# Tuning a minibinder against carboxymuconolactone decarboxylase

A methionine sits in a helix near the N terminus of the target, a bacterial carboxymuconolactone decarboxylase. Its flexible, oily side chain has charged neighbors, and an 89-residue helical minibinder is modelled across both kinds of surface.

Target sequence: MNANDILDMMRKGMGQVPAAIEKSVPVDPALIQEHVRSKAFAMPTDNPALDEDTRTLIYLAAALAGTSPACVKAMANKIAQQGIAANKVIETVHIVRLAMATKVIGDAEPVFDALARKAN

Starting binder sequence: GYDFSIEDIYNMTEEELDKLEIDELEKAIEKVKENKKEYEELAEKILKKNESEDGDFSKKEVEYIINYFLSDIDIMIANLEKRLEKAKQ

Structure prediction before any mutation:
């Protein structure tokens, strides 16, 4: 299975090929091959532990935390295609916001240490 | 009315999907089912080619990748069919 086979499958399976993926194929065809191998490993279709809605919400959370607008848009499309309930999506956004806010507090520990050091 | 492309259908927002008329839903379903048939033909060719080549991918890996995209197509068909049933009520 070569990179062009993968592009053909993506075009029919997703309705389009993301521009970055299409541009990568002439330069580094191995990249998309390894990417889809990794995708198939992470999201098995036989005997999955997580249902499709849960997978999509997890991927959305990762895209939000990683600040990937293209992936967020792709997950918004999947949410519409799957018909995921709005309250589940909103709660996912709230959880990601909390996780990122907690990260900021943790990252600030050296600042809090510095302020707590009273040199008197 | 209007003839949607596969890309158009896959990129519709929830609001856009909610606005589709019965005849538009029927045309969209027909289009995605035709796309599924073309995908299955492509998948068969890829499997045969993989058997005849010294492959970087095992047969099981190729089947998993094929089934990943097939699942996306089936989910779209199921969603459109569910919407059509609601619209007919």
């Amino acid at each position: 299975m070569n990179a062009n086979d993968i592009l053909d499958m993506m075009r029919k399976g997703m309705g389009q090929v993301p521009a970055a993926i299409e541009k990568s194929v002439p330069v580094d065809p191995a990249l998309i091959q390894e990417h889809v191998r990794s995708k198939a490993f992470a999201m098995p279709t036989d005997n999955p532990a997580l249902d499709e809605d849960t997978r999509t919400l997890i991927y959305l959370a990762a895209a939000l935390a990683g600040t990937s607008p293209a992936c967020v848009k792709a997950m918004a499309n999947k949410i519409a295609q799957q018909g995921i309930a709005a309250n589940k999506v909103i709660e996912t956004v709230h959880i990601v916001r909390l996780a990122m806010a907690t990260k900021v507090i943790g990252d600030a520990e050296p600042v809090f240490d510095a302020l707590a050091r009273k040199a008197n | 009315g209007y003839d949607f492309s596969i890309e158009d259908i896959y990129n519709m927002t929830e609001e856009e999907l909610d606005k589709l008329e019965i005849d538009e839903l029927e045309k969209a379903i027909e289009k995605v089912k035709e796309n599924k048939k073309e995908y299955e033909e492509l998948a068969e060719k890829i499997l045969k080619k993989n058997e005849s080549e010294d492959g970087d991918f095992s047969k099981k890996e190729v089947e998993y990748i094929i089934n990943y995209f097939l699942s996306d197509i089936d989910i779209m068909i199921a969603n459109l069919e569910k919407r059509l049933e609601k619209a007919k009520q």

That methionine is the target's M9, and binder helices 3 and 4 meet over it. Each candidate below makes one mutation in the incumbent, the best design so far. All structures and changes in binding are computed, and none is confirmed by measurement.

## Along the target's N-terminal helix

The first candidate carries N35D in binder helix 3. Judged against the incumbent, it confers diminished predicted binding. N35 rests against target K12 and hydrogen-bonds to its backbone, whereas aspartate keeps the contact but loses the bond. An amide can donate a hydrogen bond to a backbone carbonyl and a carboxylate cannot, which probably explains the cost.

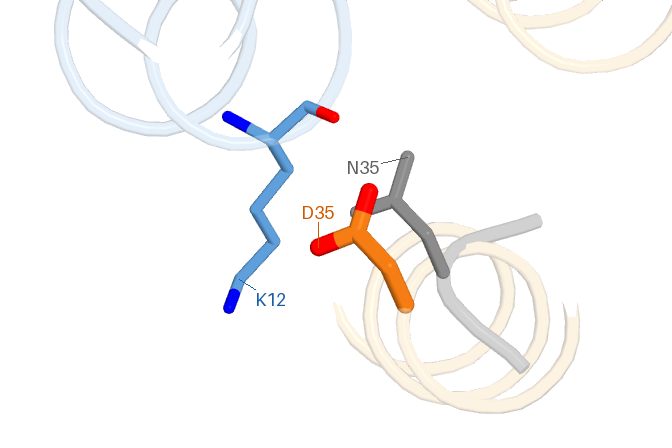
N35D beside target K12, with the old side chain in gray, the new one in orange and the target in blue. Dashes in these pictures mark polar contacts in a single prediction; the text counts only contacts that most of the models share.

I46F lies farther along helix 3. Relative to the incumbent, it is predicted to bind far worse. Isoleucine fits against target M1, D5 and M9. Phenylalanine keeps D5 and M9 but gives up M1, while binder I66 picks up M9. The large, flat ring may be the wrong shape for a space that suits a compact, branched side chain.

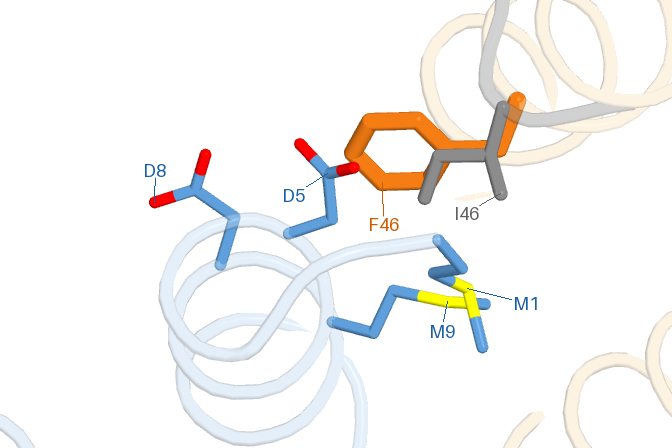
I46F with target M1, D5, D8 and M9.

For K49R, also in helix 3, the computed verdict is essentially no effect. Lysine forms a salt bridge with target D5, and arginine does the same. Binder L42 also gains contact with target K12, to no evident benefit. Either positive side chain seems to serve, and the incumbent keeps its lysine.

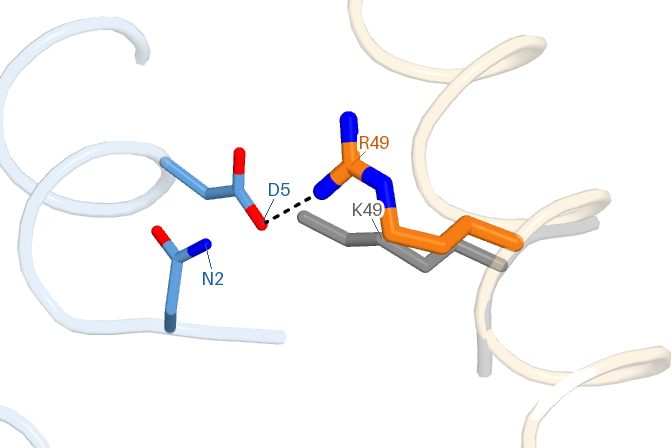
K49R with target N2 and D5.

With L42I in the middle of helix 3, the binder is expected to track the incumbent closely. Leucine lies against target D8 and M9, and isoleucine against D8 and K12. The isomers apparently trade one contact for another of similar worth, so leucine stays.

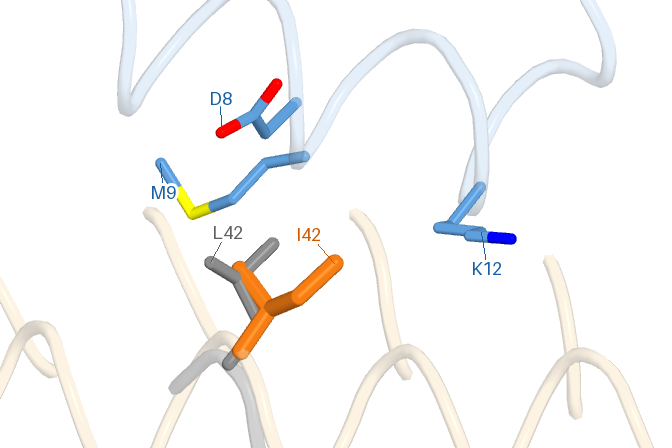
L42I with target D8, M9 and K12.

For the N35P variant, we'd expect binding to be much weaker than the incumbent's. Proline loses the hydrogen bond to target K12 and only grazes that residue. Elsewhere, binder Y10 loses target G13, G15 and its backbone hydrogen bond to Q81, although binder I9 and I75 pick up Q81. Proline cannot donate a hydrogen bond and tends to distort helices, so it may combine the defect of aspartate with a wider shift in the fit.

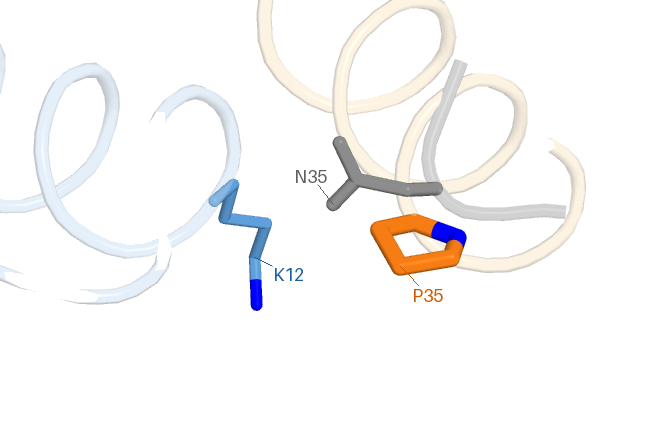
N35P with target K12.

Provided I73E is present in helix 4, the binder's hold is predicted to loosen sharply. Isoleucine covers target G13, whose lack of a side chain lets a nonpolar group approach the backbone closely. Glutamate hardly reaches G13 or K12. Binder Y10 also loses G13, and binder N35 and E38 no longer lie snugly against K12.

New contacts from binder K60 to target D46 and binder Y64 to target A40 do not compensate. The likely problem is a charge in a tight spot where water cannot easily reach it.

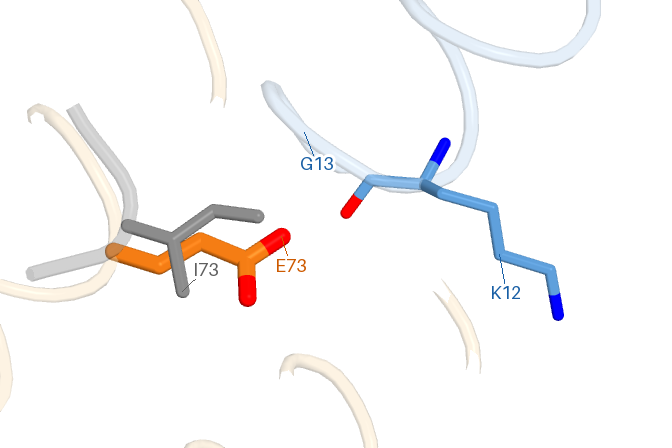
I73E with target K12 and G13.

Back in helix 3, L42E confers diminished predicted binding when judged against the incumbent. Leucine's contacts with target D8 and M9 vanish, and glutamate finds no lasting partner. Binder E38 also loses its packing and salt bridge with target K12. Since isoleucine is tolerated, the position seems to need nonpolar character, and target D8 may repel an acid. The starting design remains the incumbent.

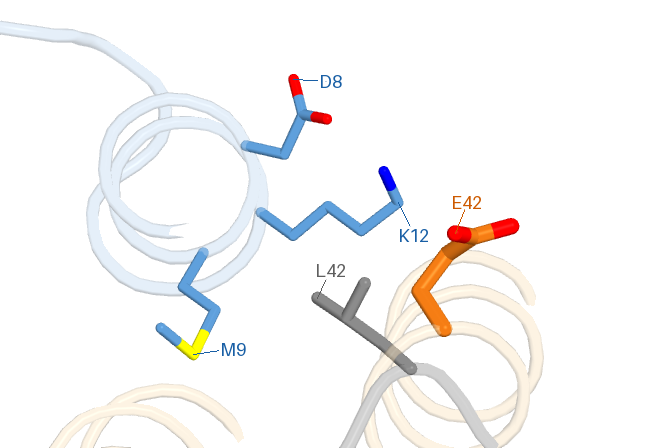
L42E with target D8, M9 and K12.

## Helix 4 and the binder's loops

The next candidate places Y68L in helix 4. Relative to the incumbent, it is predicted to bind better. Tyrosine contacts target K39 and M43, while leucine keeps only K39. Elsewhere, binder L42 gains target K12 and binder N79 gains target Q82. Leucine favors helices and can lie along the hydrocarbon stem of a lysine, and its smaller size may let the binder settle more comfortably. Y68L is carried forward.

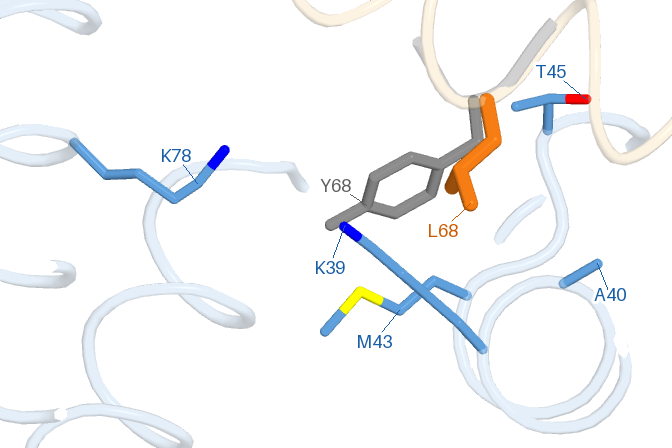
Y68L with target K39, A40, M43, T45 and K78.

For D54G, in the loop between helices 3 and 4, the prediction is no appreciable effect. Neither aspartate nor glycine keeps up any contact with the target. Removing a charge and adding flexibility here seems to matter little, and the mutation is not kept.

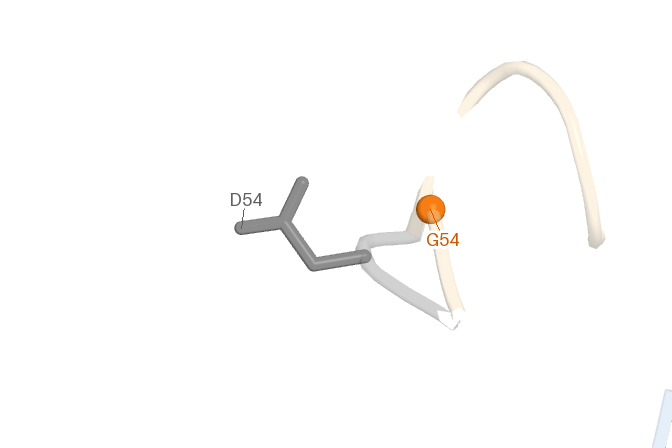
D54G, with no target residue close enough to be drawn.

With F4Y in its N-terminal loop, the binder is expected to stay level with the incumbent. Neither ring engages the target steadily, so the added hydroxyl has no apparent partner there. Binder D72 comes near the like-charged target E52 without a clear penalty. F4 stays.

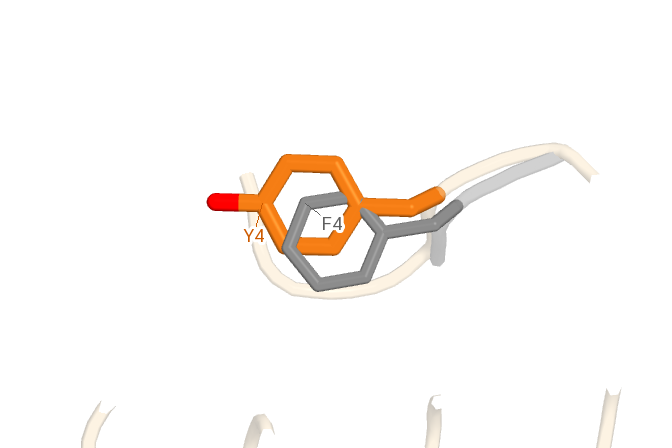
F4Y, with no target residue near enough to appear.

For the S71K variant, in helix 4, we'd expect binding on par with the incumbent's. Serine only brushes target E52, whereas lysine lies against it and forms a salt bridge. However, the lysine also approaches the positive target R55, and binder N79 loses target Q82. These changes may cancel, a reminder to check all the neighbors of a new charge. Serine is retained.

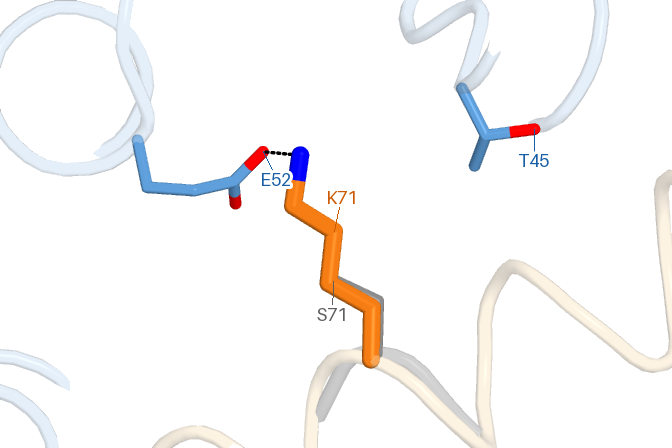
S71K with target T45 and E52.

Provided Y64A is present, earlier in helix 4, the binder's hold is predicted to tighten. This tyrosine rests on target D46 in the starting design, but in the incumbent it only skims A40 and D46. Alanine keeps just a faint contact with A40, so the contacts do not explain the gain. Alanine's strong preference for helices, or the removal of a poorly seated ring, may contribute. Y64A joins Y68L in the incumbent.

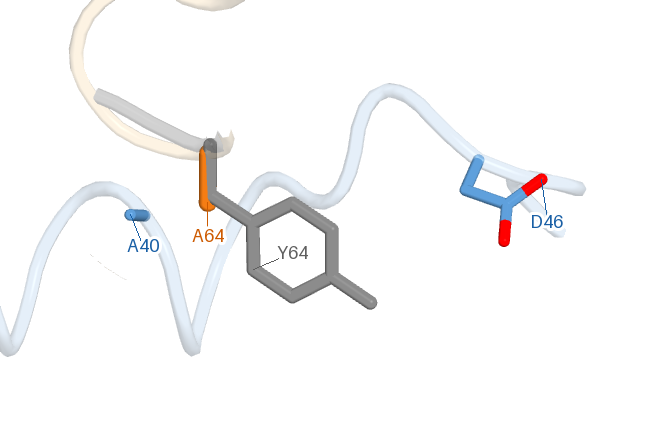
Y64A with target A40 and D46.

## The methionine patch and the surface around target A80

F69R changes the middle of helix 4. Judged against the incumbent, it confers weaker computed binding. Phenylalanine nestles among target M9, M10 and M14, whose pliable, sulfur-bearing chains suit an aromatic ring. Arginine leaves M9 and M10, lying instead against G13 and M14 and hydrogen-bonding to the G13 backbone.

Binder Y39, N50 and F57 gain contacts, while binder Y10 and N35 lose some. The new polar bonds apparently cannot repay the loss of nonpolar packing, and F69 stays.

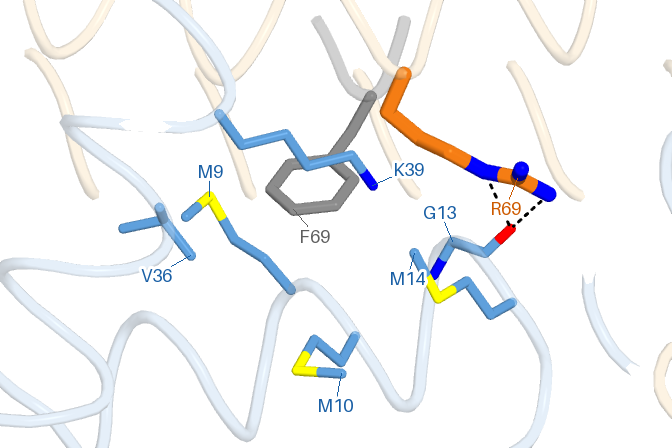
F69R with target M9, M10, G13, M14, V36 and K39.

E14L sits in binder helix 2. Relative to the incumbent, it is predicted to bind about the same. Glutamate scarcely meets target A80, while leucine makes firm contact with it. That small nonpolar patch may add too little to matter, and the mutation is set aside.

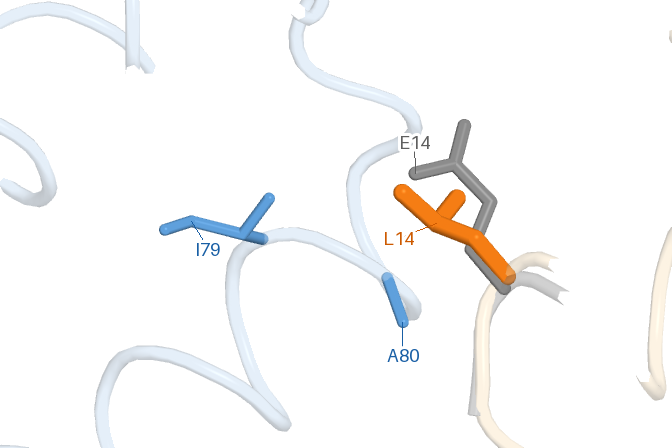
E14L with target I79 and A80.

For L17S, one turn along helix 2, the computed verdict is unfavorable. Leucine covers target A80, but serine makes no stable contact. Binder Y10 also loses target G13, G15 and its backbone bond to Q81, while binder I6 and I75 pick up G15 and Q81, respectively. L17 may therefore both grip the target and help position helix 1, and it is retained.

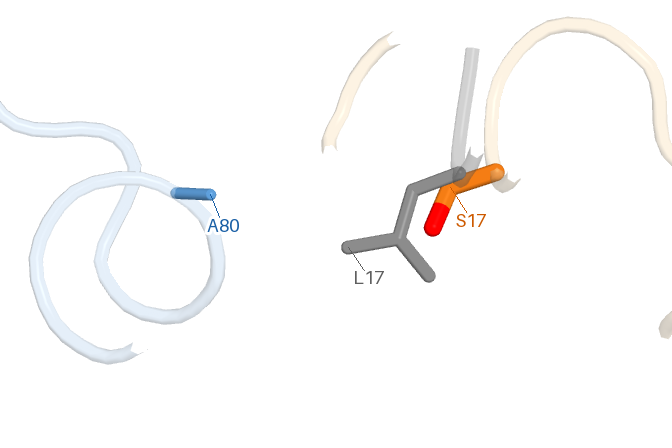
L17S with target A80.

S71K now returns, this time in a design containing A64. With it included, the binder is expected to track the incumbent closely. Serine's glancing contacts with target T45 and E52 become close ones with lysine, including a salt bridge to E52. Target R55 is again nearby and may offset the attraction. The incumbent is unchanged.

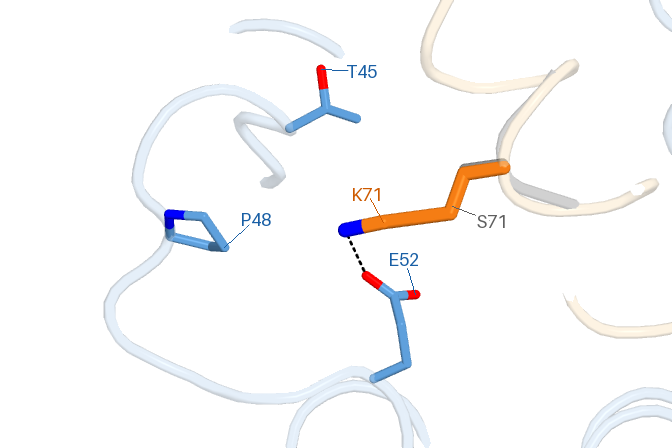
S71K with target T45, P48 and E52.

For the D72S variant, next door in helix 4, we'd expect binding to match the incumbent's. Aspartate's salt bridge with target K78 disappears, serine lightly touches target G13, and binder F69 gains contact with G13. The bridge may be worth little, as is common when water competes for the charges, or the new contact may replace it. D72 stays.

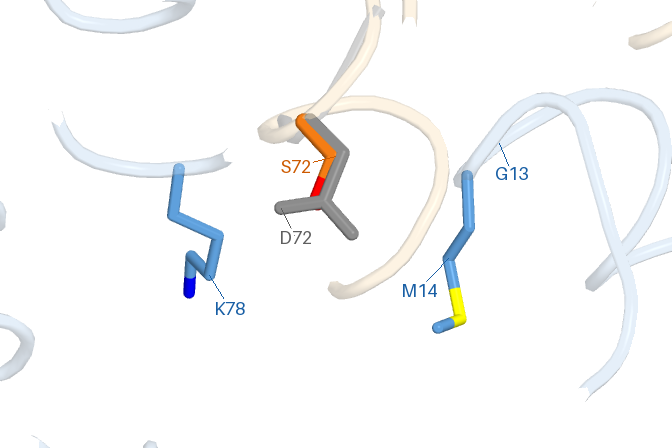
D72S with target G13, M14 and K78.

Provided F69E is present, the binder's hold is predicted to loosen. Glutamate exchanges the ring's packing among target M9, M10 and M14 for contact with G13 and a hydrogen bond to the M14 backbone. Binder Y39, N50 and F57 again gain contacts, but binder I65 loses target M1 and M9, and binder N35 loses its packing against target K12. Since both charges fare worse at position 69, the missing hydrophobic ring is the likeliest common cause.

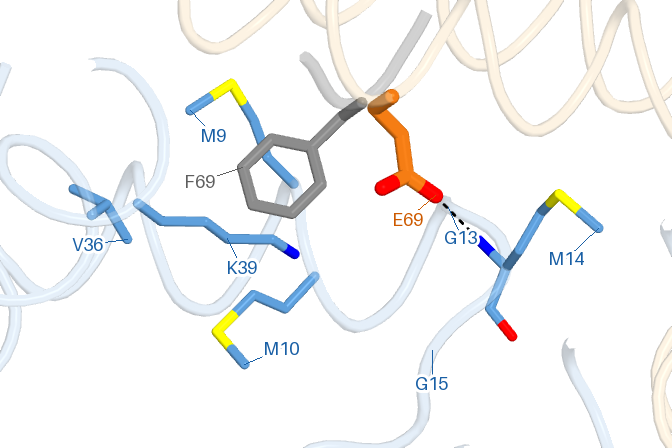
F69E with target M9, M10, G13, M14, G15, V36 and K39.

## The interface as a whole

The best design carries Y64A and Y68L. It is predicted to bind better than the starting design, and its interface is modelled with confidence.

Final binder sequence: GYDFSIEDIYNMTEEELDKLEIDELEKAIEKVKENKKEYEELAEKILKKNESEDGDFSKKEVEAIINLFLSDIDIMIANLEKRLEKAKQ

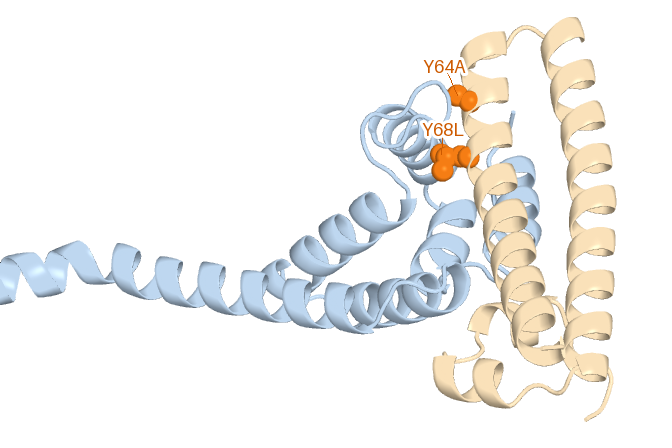
The final complex, with the target in pale blue, the binder in pale orange and the side chains at Y64A and Y68L as orange spheres.

The predictions favor a nonpolar core over the target's N-terminal helix. On the binder, that means phenylalanine at 69 among the methionines, isoleucine at 46 and 73, and leucine or isoleucine at 42. Beyond this core, they favor leucine at 17 against target A80 and asparagine at 35 to bond with the backbone of target K12. At binder positions 64 and 68, they prefer smaller, helix-friendly side chains to tyrosine: alanine and leucine, respectively.

The salt bridges tested offer little predicted leverage, since lysine and arginine serve equally at binder position 49, and neither adding a bridge at 71 nor removing one at 72 makes a clear difference. The binder changes to avoid, by these predictions, are an acid at 42 or 73, either charge at 69, a bulky ring at 46, a small polar residue at 17, and aspartate or proline at 35.